# Substitutions in a nanobody directed at an Hpt domain-containing protein

The starting design is a 126-residue nanobody (VHH) modelled against a largely helical site on an Hpt domain-containing protein from Salinimonas sediminis. All structures and binding effects described here are predicted by computation, and none is measured in the laboratory.

Target sequence: MCFCRLTNVCIRLKQAAETNWRRPTNPLFVFLVENIMSELLPIWDQSGALQRLMNKEALLQRVLLMFLDQAEPRLMEIRADINQGRISQAKATTHMLKGSAGEVGAMRLHASLGRLEACLISEPARAADLYNTVAYNYQLFVNEAKHNA

Starting nanobody: EVQLQASGGGLVQAGGSLRLSCAASGRTEYIKTMAWFRQAPGKEREFVTAINWRSGSTSYTDSVKGRFTISRDNAKNTVYLEMNSLKPEDTAVYYCATNFAGTLGGEYDEDNYAYWGQGTQVTVSS

Co-folded model of the target and the binder:
């Protein structure tokens, strides 16, 4: 589907990105880009996940249930590690969960886990806010999975 | 993980009735479709009937339409198969199976079901 249906927004994002590739990014611009990019991703890309699993329906079902069993404990682990300053542990758990989210097709969750992972090294002051976005996207995924049941 | 427990099979005379049950446990909130398949001796496993967990929409193979009824009890996480006017050709091991949210394939294909019960024997004598 053509994302340029929001042509004015797409032009503004392209122009701002070209202008800022070597300079500190304005916090308002970062917020706008992250929100727009998140809304372009599906909460759950079922067909993409199935294609990556060679169209094996039963395998995707098992991957989904394994992800749901592990995800909430891992999220709690990440939050605790952030709160207690265990940044290397938080990053490792975030990385593993990001991989699992991508495998199951949870694309918004996958993207927000990627941002949190990068943030844990470079901008730890943002970690709590980005974790809240991750937790929100996890709930969106769970709700989507229950709805498509 | 989901576990399925099928029960209710047995020996019955032609024209008789049986009721099968399939109870689901575990991650049942993600179930999309529960189905019954059957395998007669020397034959491949075949689709019998399915019910969509949320909508209650049902489907049946032609040879059982009007004789078999699938139903569900969501509170007990159980589906039932009422089998009436049984014929000797209905003799088979009956398996329940379930698929989950995200399944895009059709309900008639056994390869689209990740979890299966152990089966229950139905024998119809003449």
């Amino acid at each position: 589907m053509c994302f340029c249906r929001l042509t004015n927004v797409c032009i503004r994002l392209k122009q701002a990105a070209e202008t800022n590739w070597r300079r500190p990014t304005n916090p308002l611009f970062v917020f706008l880009v992250e929100n727009i990019m998140s809304e372009l991703l599906p909460i759950w890309d079922q067909s993409g996940a199935l294609q990556r699993l060679m169209n094996k329906e039963a395998l995707l079902q098992r991957v989904l249930l394994m992800f749901l069993d592990q995800a909430e404990p891992r999220l709690m682990e990440i939050r605790a590690d952030i709160n207690q300053g265990r940044i290397s542990q938080a990053k490792a758990t975030t990385h593993m969960l990001k991989g699992s989210a991508g495998e199951v097709g949870a694309m918004r969750l996958h993207a927000s886990l990627g941002r949190l992972e990068a943030c844990l090294i470079s901008e730890p002051a943002r970690a709590a806010d980005l974790y809240n976005t991750v937790a929100y996207n996890y709930q969106l995924f769970v709700n989507e999975a229950k709805h498509n049941a | 993980e989901v576990q399925l427990q099928a029960s209710g099979g047995g020996l019955v005379q032609a024209g008789g009735s049986l009721r099968l049950s399939c109870a689901a446990s575990g991650r049942t909130e993600y179930i999309k479709t529960m189905a019954w398949f059957r395998q007669a001796p020397g034959k491949e496993r075949e689709f019998v009937t399915a019910i969509n967990w949320r909508s209650g929409s049902t489907s049946y193979t032609d040879s059982v339409k009007g004789r078999f009824t699938i139903s569900r009890d969501n509170a007990k996480n159980t589906v039932y198969l009422e089998m009436n006017s049984l014929k000797p050709e209905d003799t088979a091991v009956y398996y329940c199976a379930t698929n989950f949210a995200g399944t895009l394939g059709g309900e008639y294909d056994e390869d689209n079901y990740a979890y299966w019960g152990q089966g229950t024997q139905v024998t119809v004598s003449s």

Numbering runs sequentially along each chain and follows no antibody scheme. In CDR1, binder Y30 lies against target L65, L68, A145 and K146, while binder R27 forms a salt bridge with target D69. Binder E29 and K32 meet target K146 and A149, respectively. From CDR2, R54 hydrogen-bonds to the backbone of target K146.

CDR3 follows the target helix bearing E57, Q61 and L65. Binder F100 covers target Q61 and L65, and main-chain hydrogen bonds link binder L104 and G105 to target E57, and binder N112 and A114 to target Q61. This design is the first lead. Each variant is made from the current lead and compared with it.

## Y30->H

Y30->H, in CDR1, scores far below the starting design, and the complex cannot be modelled reliably. Tyrosine bridges target L65 and L68 on one helix and A145 and K146 on another. The smaller, more polar histidine ring probably covers this mostly nonpolar surface less well.

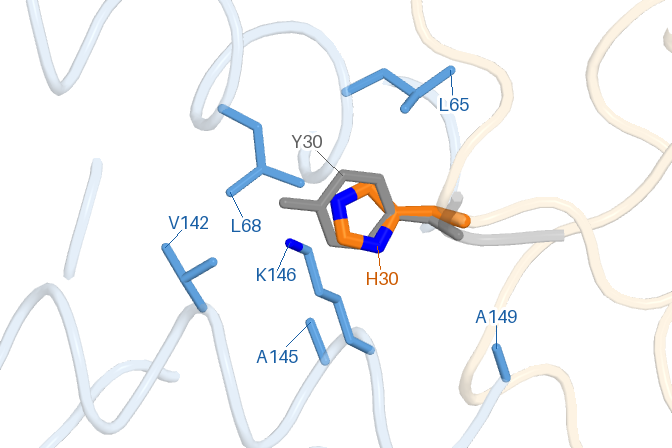
Binder Y30->H near target L65, L68, A145 and K146, with the old side chain in gray, the new one in orange and target residues in blue. Only one of the repeated predictions is pictured each time, with dashes for its possible hydrogen bonds; some don't hold up in repeat predictions, and the text doesn't count them.

## Y113->R

With Y113->R in CDR3, computed binding goes down sharply and no dependable placement emerges. The tyrosine only grazes target A58 and Q61, so its contacts do not explain the loss. Its ring may instead support the shape of the loop.

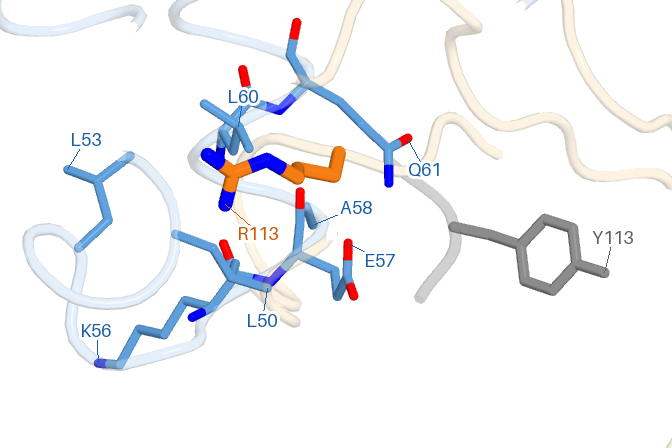
Binder Y113->R, overlaid on the lead's pose, near target E57, A58 and Q61.

## R27->Y and T103->V

Together, R27->Y in CDR1 and T103->V in CDR3 come out ahead in the prediction, and this variant becomes the current lead. Binder position 27 gives up its salt bridge to target D69 and its contacts with L68. The tyrosine instead hydrogen-bonds to D69 and lies against L65, which binder Y30 no longer touches. Binder V103 trades threonine's hydrogen bond to target Q61 for contact with E57.

Binder E29 also gains a salt bridge to target K146, and binder F100 a main-chain hydrogen bond to target Q61. Added nonpolar contact may help, but neither substitution can be credited alone.

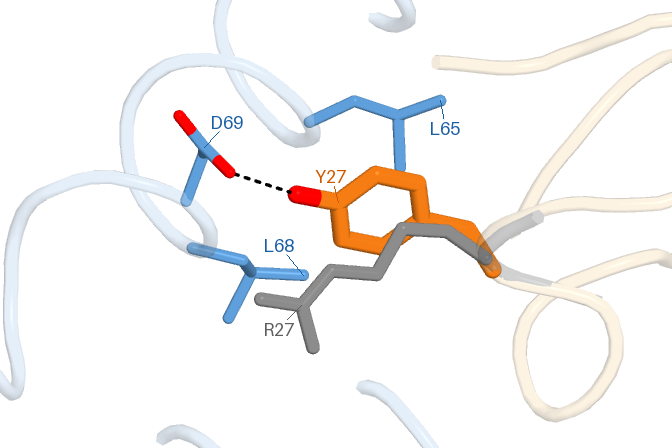
Binder R27->Y beside target L65, L68 and D69.

## F100->G and Y113->F

The modelled interface deteriorates with F100->G and Y113->F, both in CDR3. Binder G100 keeps the main-chain hydrogen bond to target Q61 but has no side chain to cover Q61 and L65. Binder Y30 and V103 pick up contact with L65 and Q61, respectively, while binder F113 stays peripheral. The missing side chain at 100 is a plausible cause, though it is not isolated.

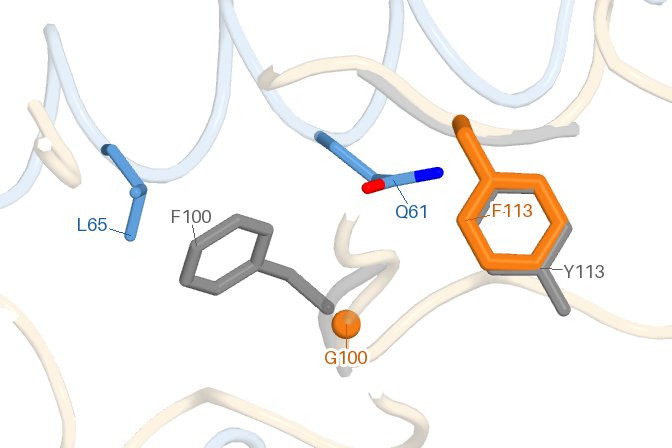
Binder F100->G and Y113->F, with target Q61 and L65.

## V103->N and D111->F

The CDR3 pair V103->N and D111->F is predicted to be very harmful, leaving the nanobody's position uncertain. Asparagine puts a polar amide where valine rests against target E57. Phenylalanine brings a bulky ring to a position that only brushes target E57 and A58. Either could unsettle the loop.

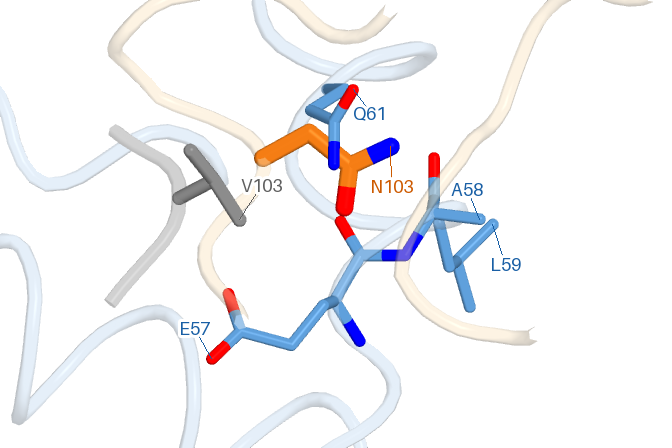
Binder V103->N, overlaid on the lead's pose, near target E57, A58 and Q61.

## E29->D and N112->S

Combining E29->D in CDR1 with N112->S in CDR3 scores below the current lead. The shorter aspartate preserves the salt bridge to target K146. Serine keeps the main-chain hydrogen bond to target Q61 but loses contact with E57, and binder V103 also shifts from E57 to Q61. Reduced coverage of E57 may account for the decline.

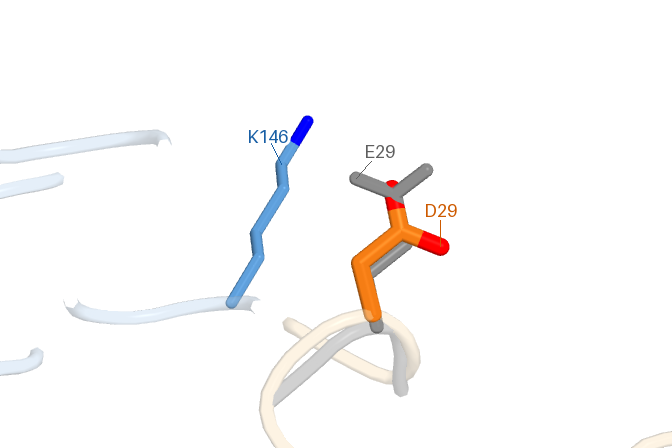
Binder E29->D beside target K146.

## F100->V

Computed binding goes up with F100->V in CDR3, and the substitution is carried forward. Valine retains the main-chain hydrogen bond to target Q61 and still touches Q61 and L65. Binder Y30 regains contact with target L65. A compact branched side chain seems to leave more room than phenylalanine while providing the nonpolar contact that glycine lacks.

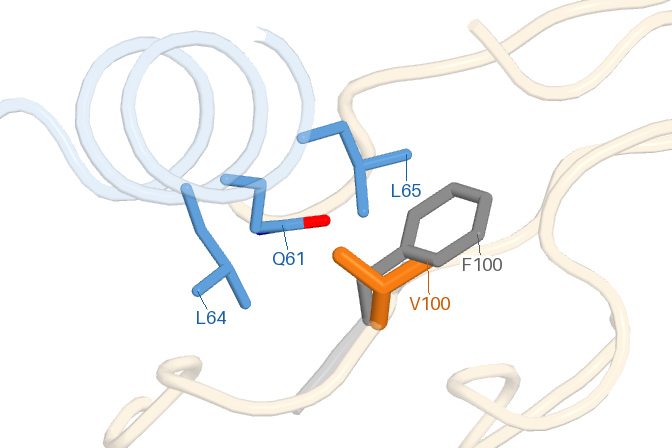
Binder F100->V beside target Q61, L64 and L65.

## Y30->R

Y30->R falls far behind in the prediction and yields no trustworthy model of the complex. Arginine is long enough to replace tyrosine, but it brings a positive charge to target L65, L68 and A145, next to the like-charged K146. As with histidine, losing a broad, mostly nonpolar ring is the likely problem.

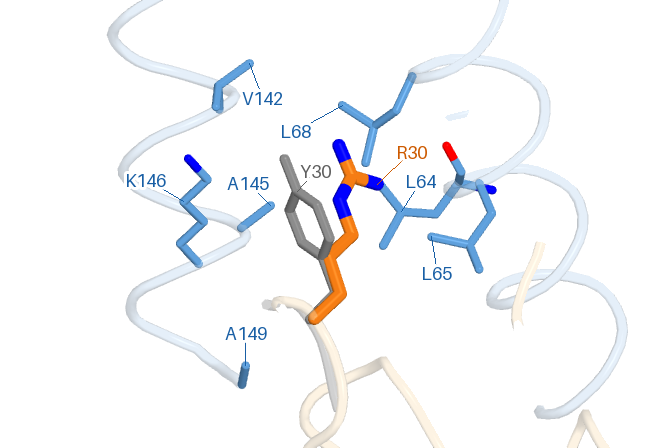
Binder Y30->R, overlaid on the lead's pose, near target L65, L68, A145 and K146.

## Y113->L and A114->R

When Y113->L and A114->R are combined in CDR3, computed binding drops steeply and the binding mode is unresolved. Binder A114 sits against target A58 and Q61, with its main chain hydrogen-bonded to Q61 and R62. Arginine could crowd this close approach and repel target R62. The variant also removes the ring at binder 113, so the cause is ambiguous.

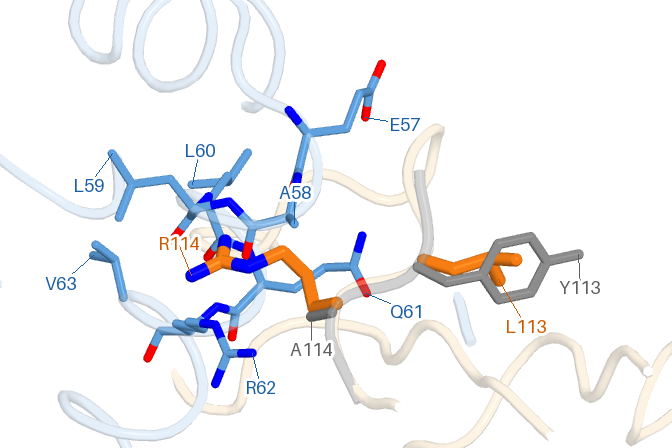
Binder Y113->L and A114->R, overlaid on the lead's pose, near target A58, Q61 and R62.

## Y27->R and G102->L

Y27->R in CDR1 and G102->L in CDR3 are jointly predicted to be harmless but bring no gain, so the current lead stands. Binder R27 replaces tyrosine's hydrogen bonds to target D69 with a salt bridge and still touches L65. Binder L102 reaches target E57, which glycine only skims. Binder V103 moves from E57 to target Q46 and L50, while binder A101 loses target W44 and A149 but gains a main-chain hydrogen bond to Q61. These exchanges appear to balance.

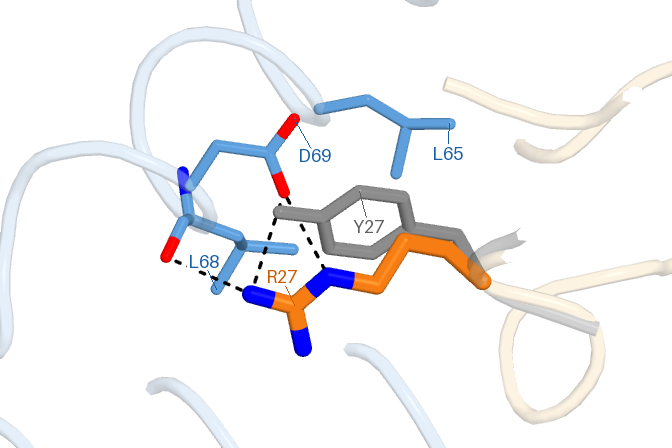
Binder Y27->R beside target L65, L68 and D69.

## I31->P and D111->A

The variant carrying I31->P in CDR1 and D111->A in CDR3 scores far lower, with no reliable docking arrangement. Binder I31 is at the fringe of target A149, and binder D111 at that of E57 and A58, so direct contacts explain little. Proline's rigid backbone or the loss of aspartate's charge might alter a loop's shape.

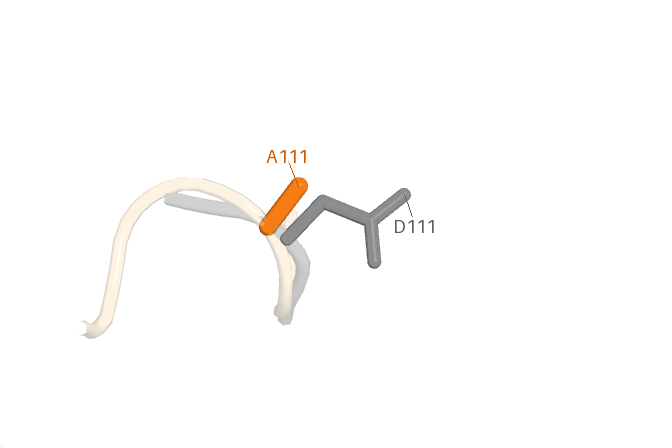
Binder D111->A, overlaid on the lead's pose, with no target residue close enough to be drawn.

## Y27->N and A114->L

Y27->N in CDR1 with A114->L in CDR3 comes out well behind, and the prediction cannot place the nanobody with assurance. Asparagine may be too short to span target L65 and D69 as tyrosine and arginine do. Leucine, though uncharged, adds bulk where alanine fits closely against target A58 and Q61. Their separate effects are unknown.

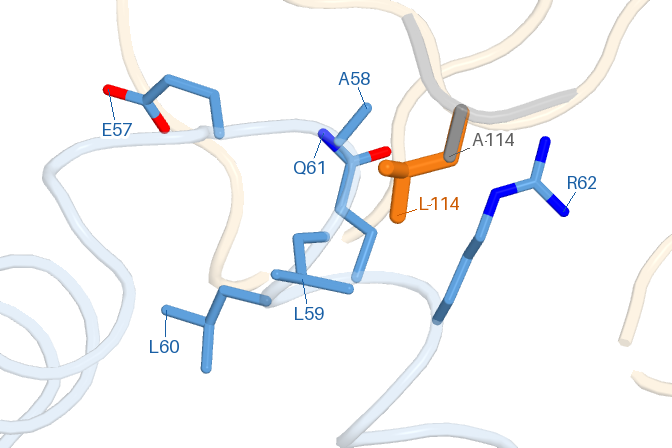
Binder A114->L, overlaid on the lead's pose, near target A58, Q61 and R62.

## N99->T and G102->R

With N99->T and G102->R in CDR3, the modelled interface improves, and both enter the current lead. Binder T99 rests against target Q61, which asparagine scarcely reaches. Binder R102 contacts target A149 and hydrogen-bonds to Q46 through its own main chain, so nothing points specifically to its charge.

In CDR1, Y27 gains target L68, and K32 leaves A149 to hydrogen-bond with the backbone of target A145 and K146. Binder Y30 loses target L65, and binder A101 loses W44. The benefit may come from this broader resettling, and it cannot be assigned to either substitution.

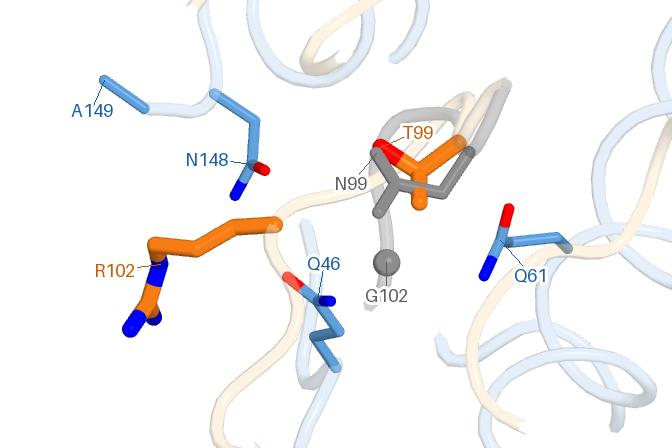
Binder N99->T and G102->R near target Q46, Q61, N148 and A149, with the old binder superposed on the new pose.

## Y30->R and V100->E

Pairing Y30->R in CDR1 with V100->E in CDR3 is predicted to be severely harmful, and no credible pose results. Arginine again removes the ring from target L68, A145 and K146, while glutamate puts a charge where valine meets target L65. Since Y30->R alone has a similar effect in an earlier lead, glutamate's share is unclear.

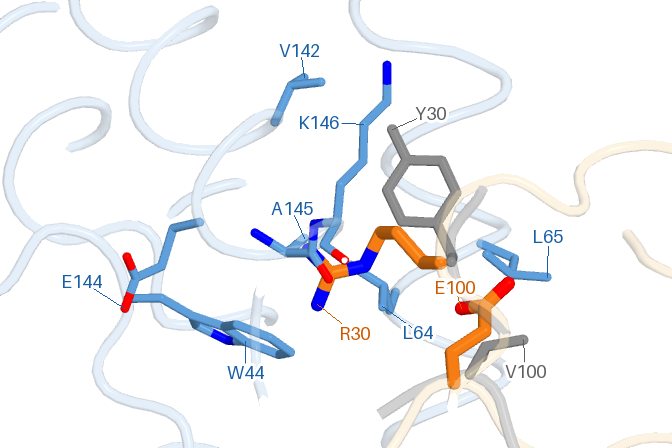
Binder Y30->R and V100->E, overlaid on the lead's pose, near target L65, A145 and K146.

## Y30->D and K32->N

Computed binding goes down heavily with the CDR1 substitutions Y30->D and K32->N, and the complex is poorly defined. Aspartate could in principle pair with target K146, but it offers little nonpolar surface to L68 and A145. Asparagine probably lacks lysine's reach to the backbone of target A145 and K146. Both changes may contribute.

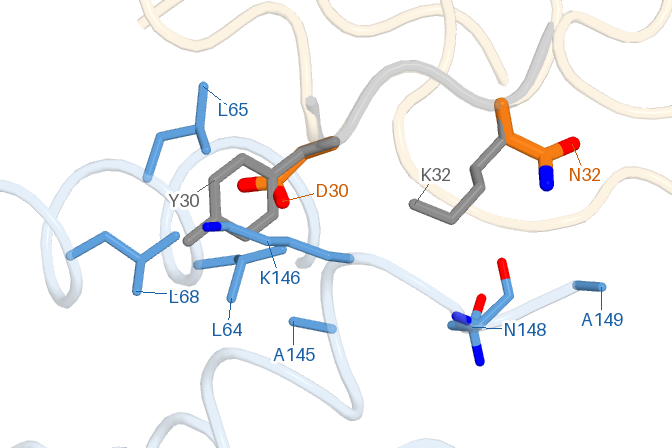
Binder Y30->D and K32->N, overlaid on the lead's pose, near target L68, A145, K146 and N148.

## N112->Q and Y113->G

N112->Q with Y113->G, in CDR3, scores far below the current lead and leaves the nanobody's orientation in doubt. Glutamine lengthens a residue that touches target E57 and hydrogen-bonds through its main chain to Q61. Glycine removes the neighbouring ring and adds flexibility, which could loosen this stretch of the loop.

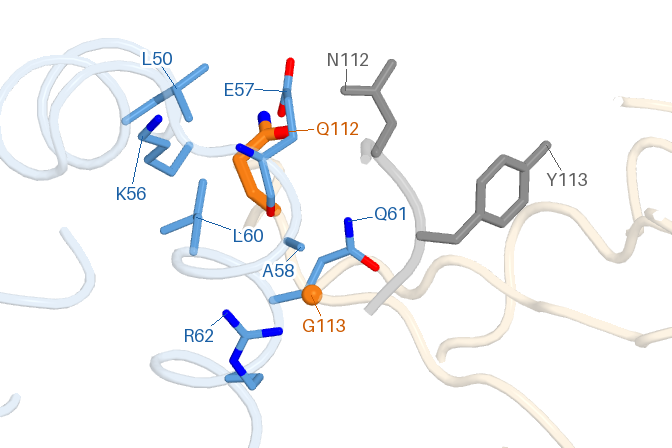
Binder N112->Q and Y113->G, overlaid on the lead's pose, near target E57, A58 and Q61.

## The resulting design

The best design overall carries R27->Y, N99->T, F100->V, G102->R and T103->V. Its computed binding is far above that of the start, and its interface is modelled with confidence.

Final nanobody: EVQLQASGGGLVQAGGSLRLSCAASGYTEYIKTMAWFRQAPGKEREFVTAINWRSGSTSYTDSVKGRFTISRDNAKNTVYLEMNSLKPEDTAVYYCATTVARVLGGEYDEDNYAYWGQGTQVTVSS

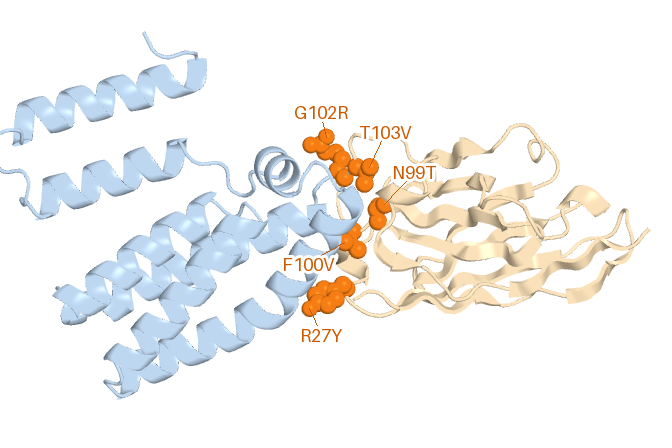
The whole final complex, with the target in pale blue, the binder in pale orange and side chains that differ from the start as orange spheres.

## What the predictions favor at this site

In CDR1, the predictions favor tyrosine at binder 30, against target L68, A145 and K146. Binder 27 appears to suit a long side chain, tyrosine or arginine, that covers target L65 and bonds to D69. Binder E29 and K32 engage the charge and the backbone of target K146, respectively.

In CDR3, they favor a compact nonpolar residue at binder 100, over target Q61 and L65, with valine preferred to phenylalanine. Main-chain hydrogen bonds to target Q61 and E57 anchor the loop, with binder V103 and N112 against E57 and the small A114 against A58 and Q61. Binder T99 and R102 extend the contact, though they are supported only as a pair.

The clearest changes to avoid are histidine or a charged residue at binder 30, and arginine at 113. Paired substitutions also caution against bulk at 114, glycine at 100 and loss of the ring at 113. Sparse contact with the target does not, in these predictions, make a position safe to change.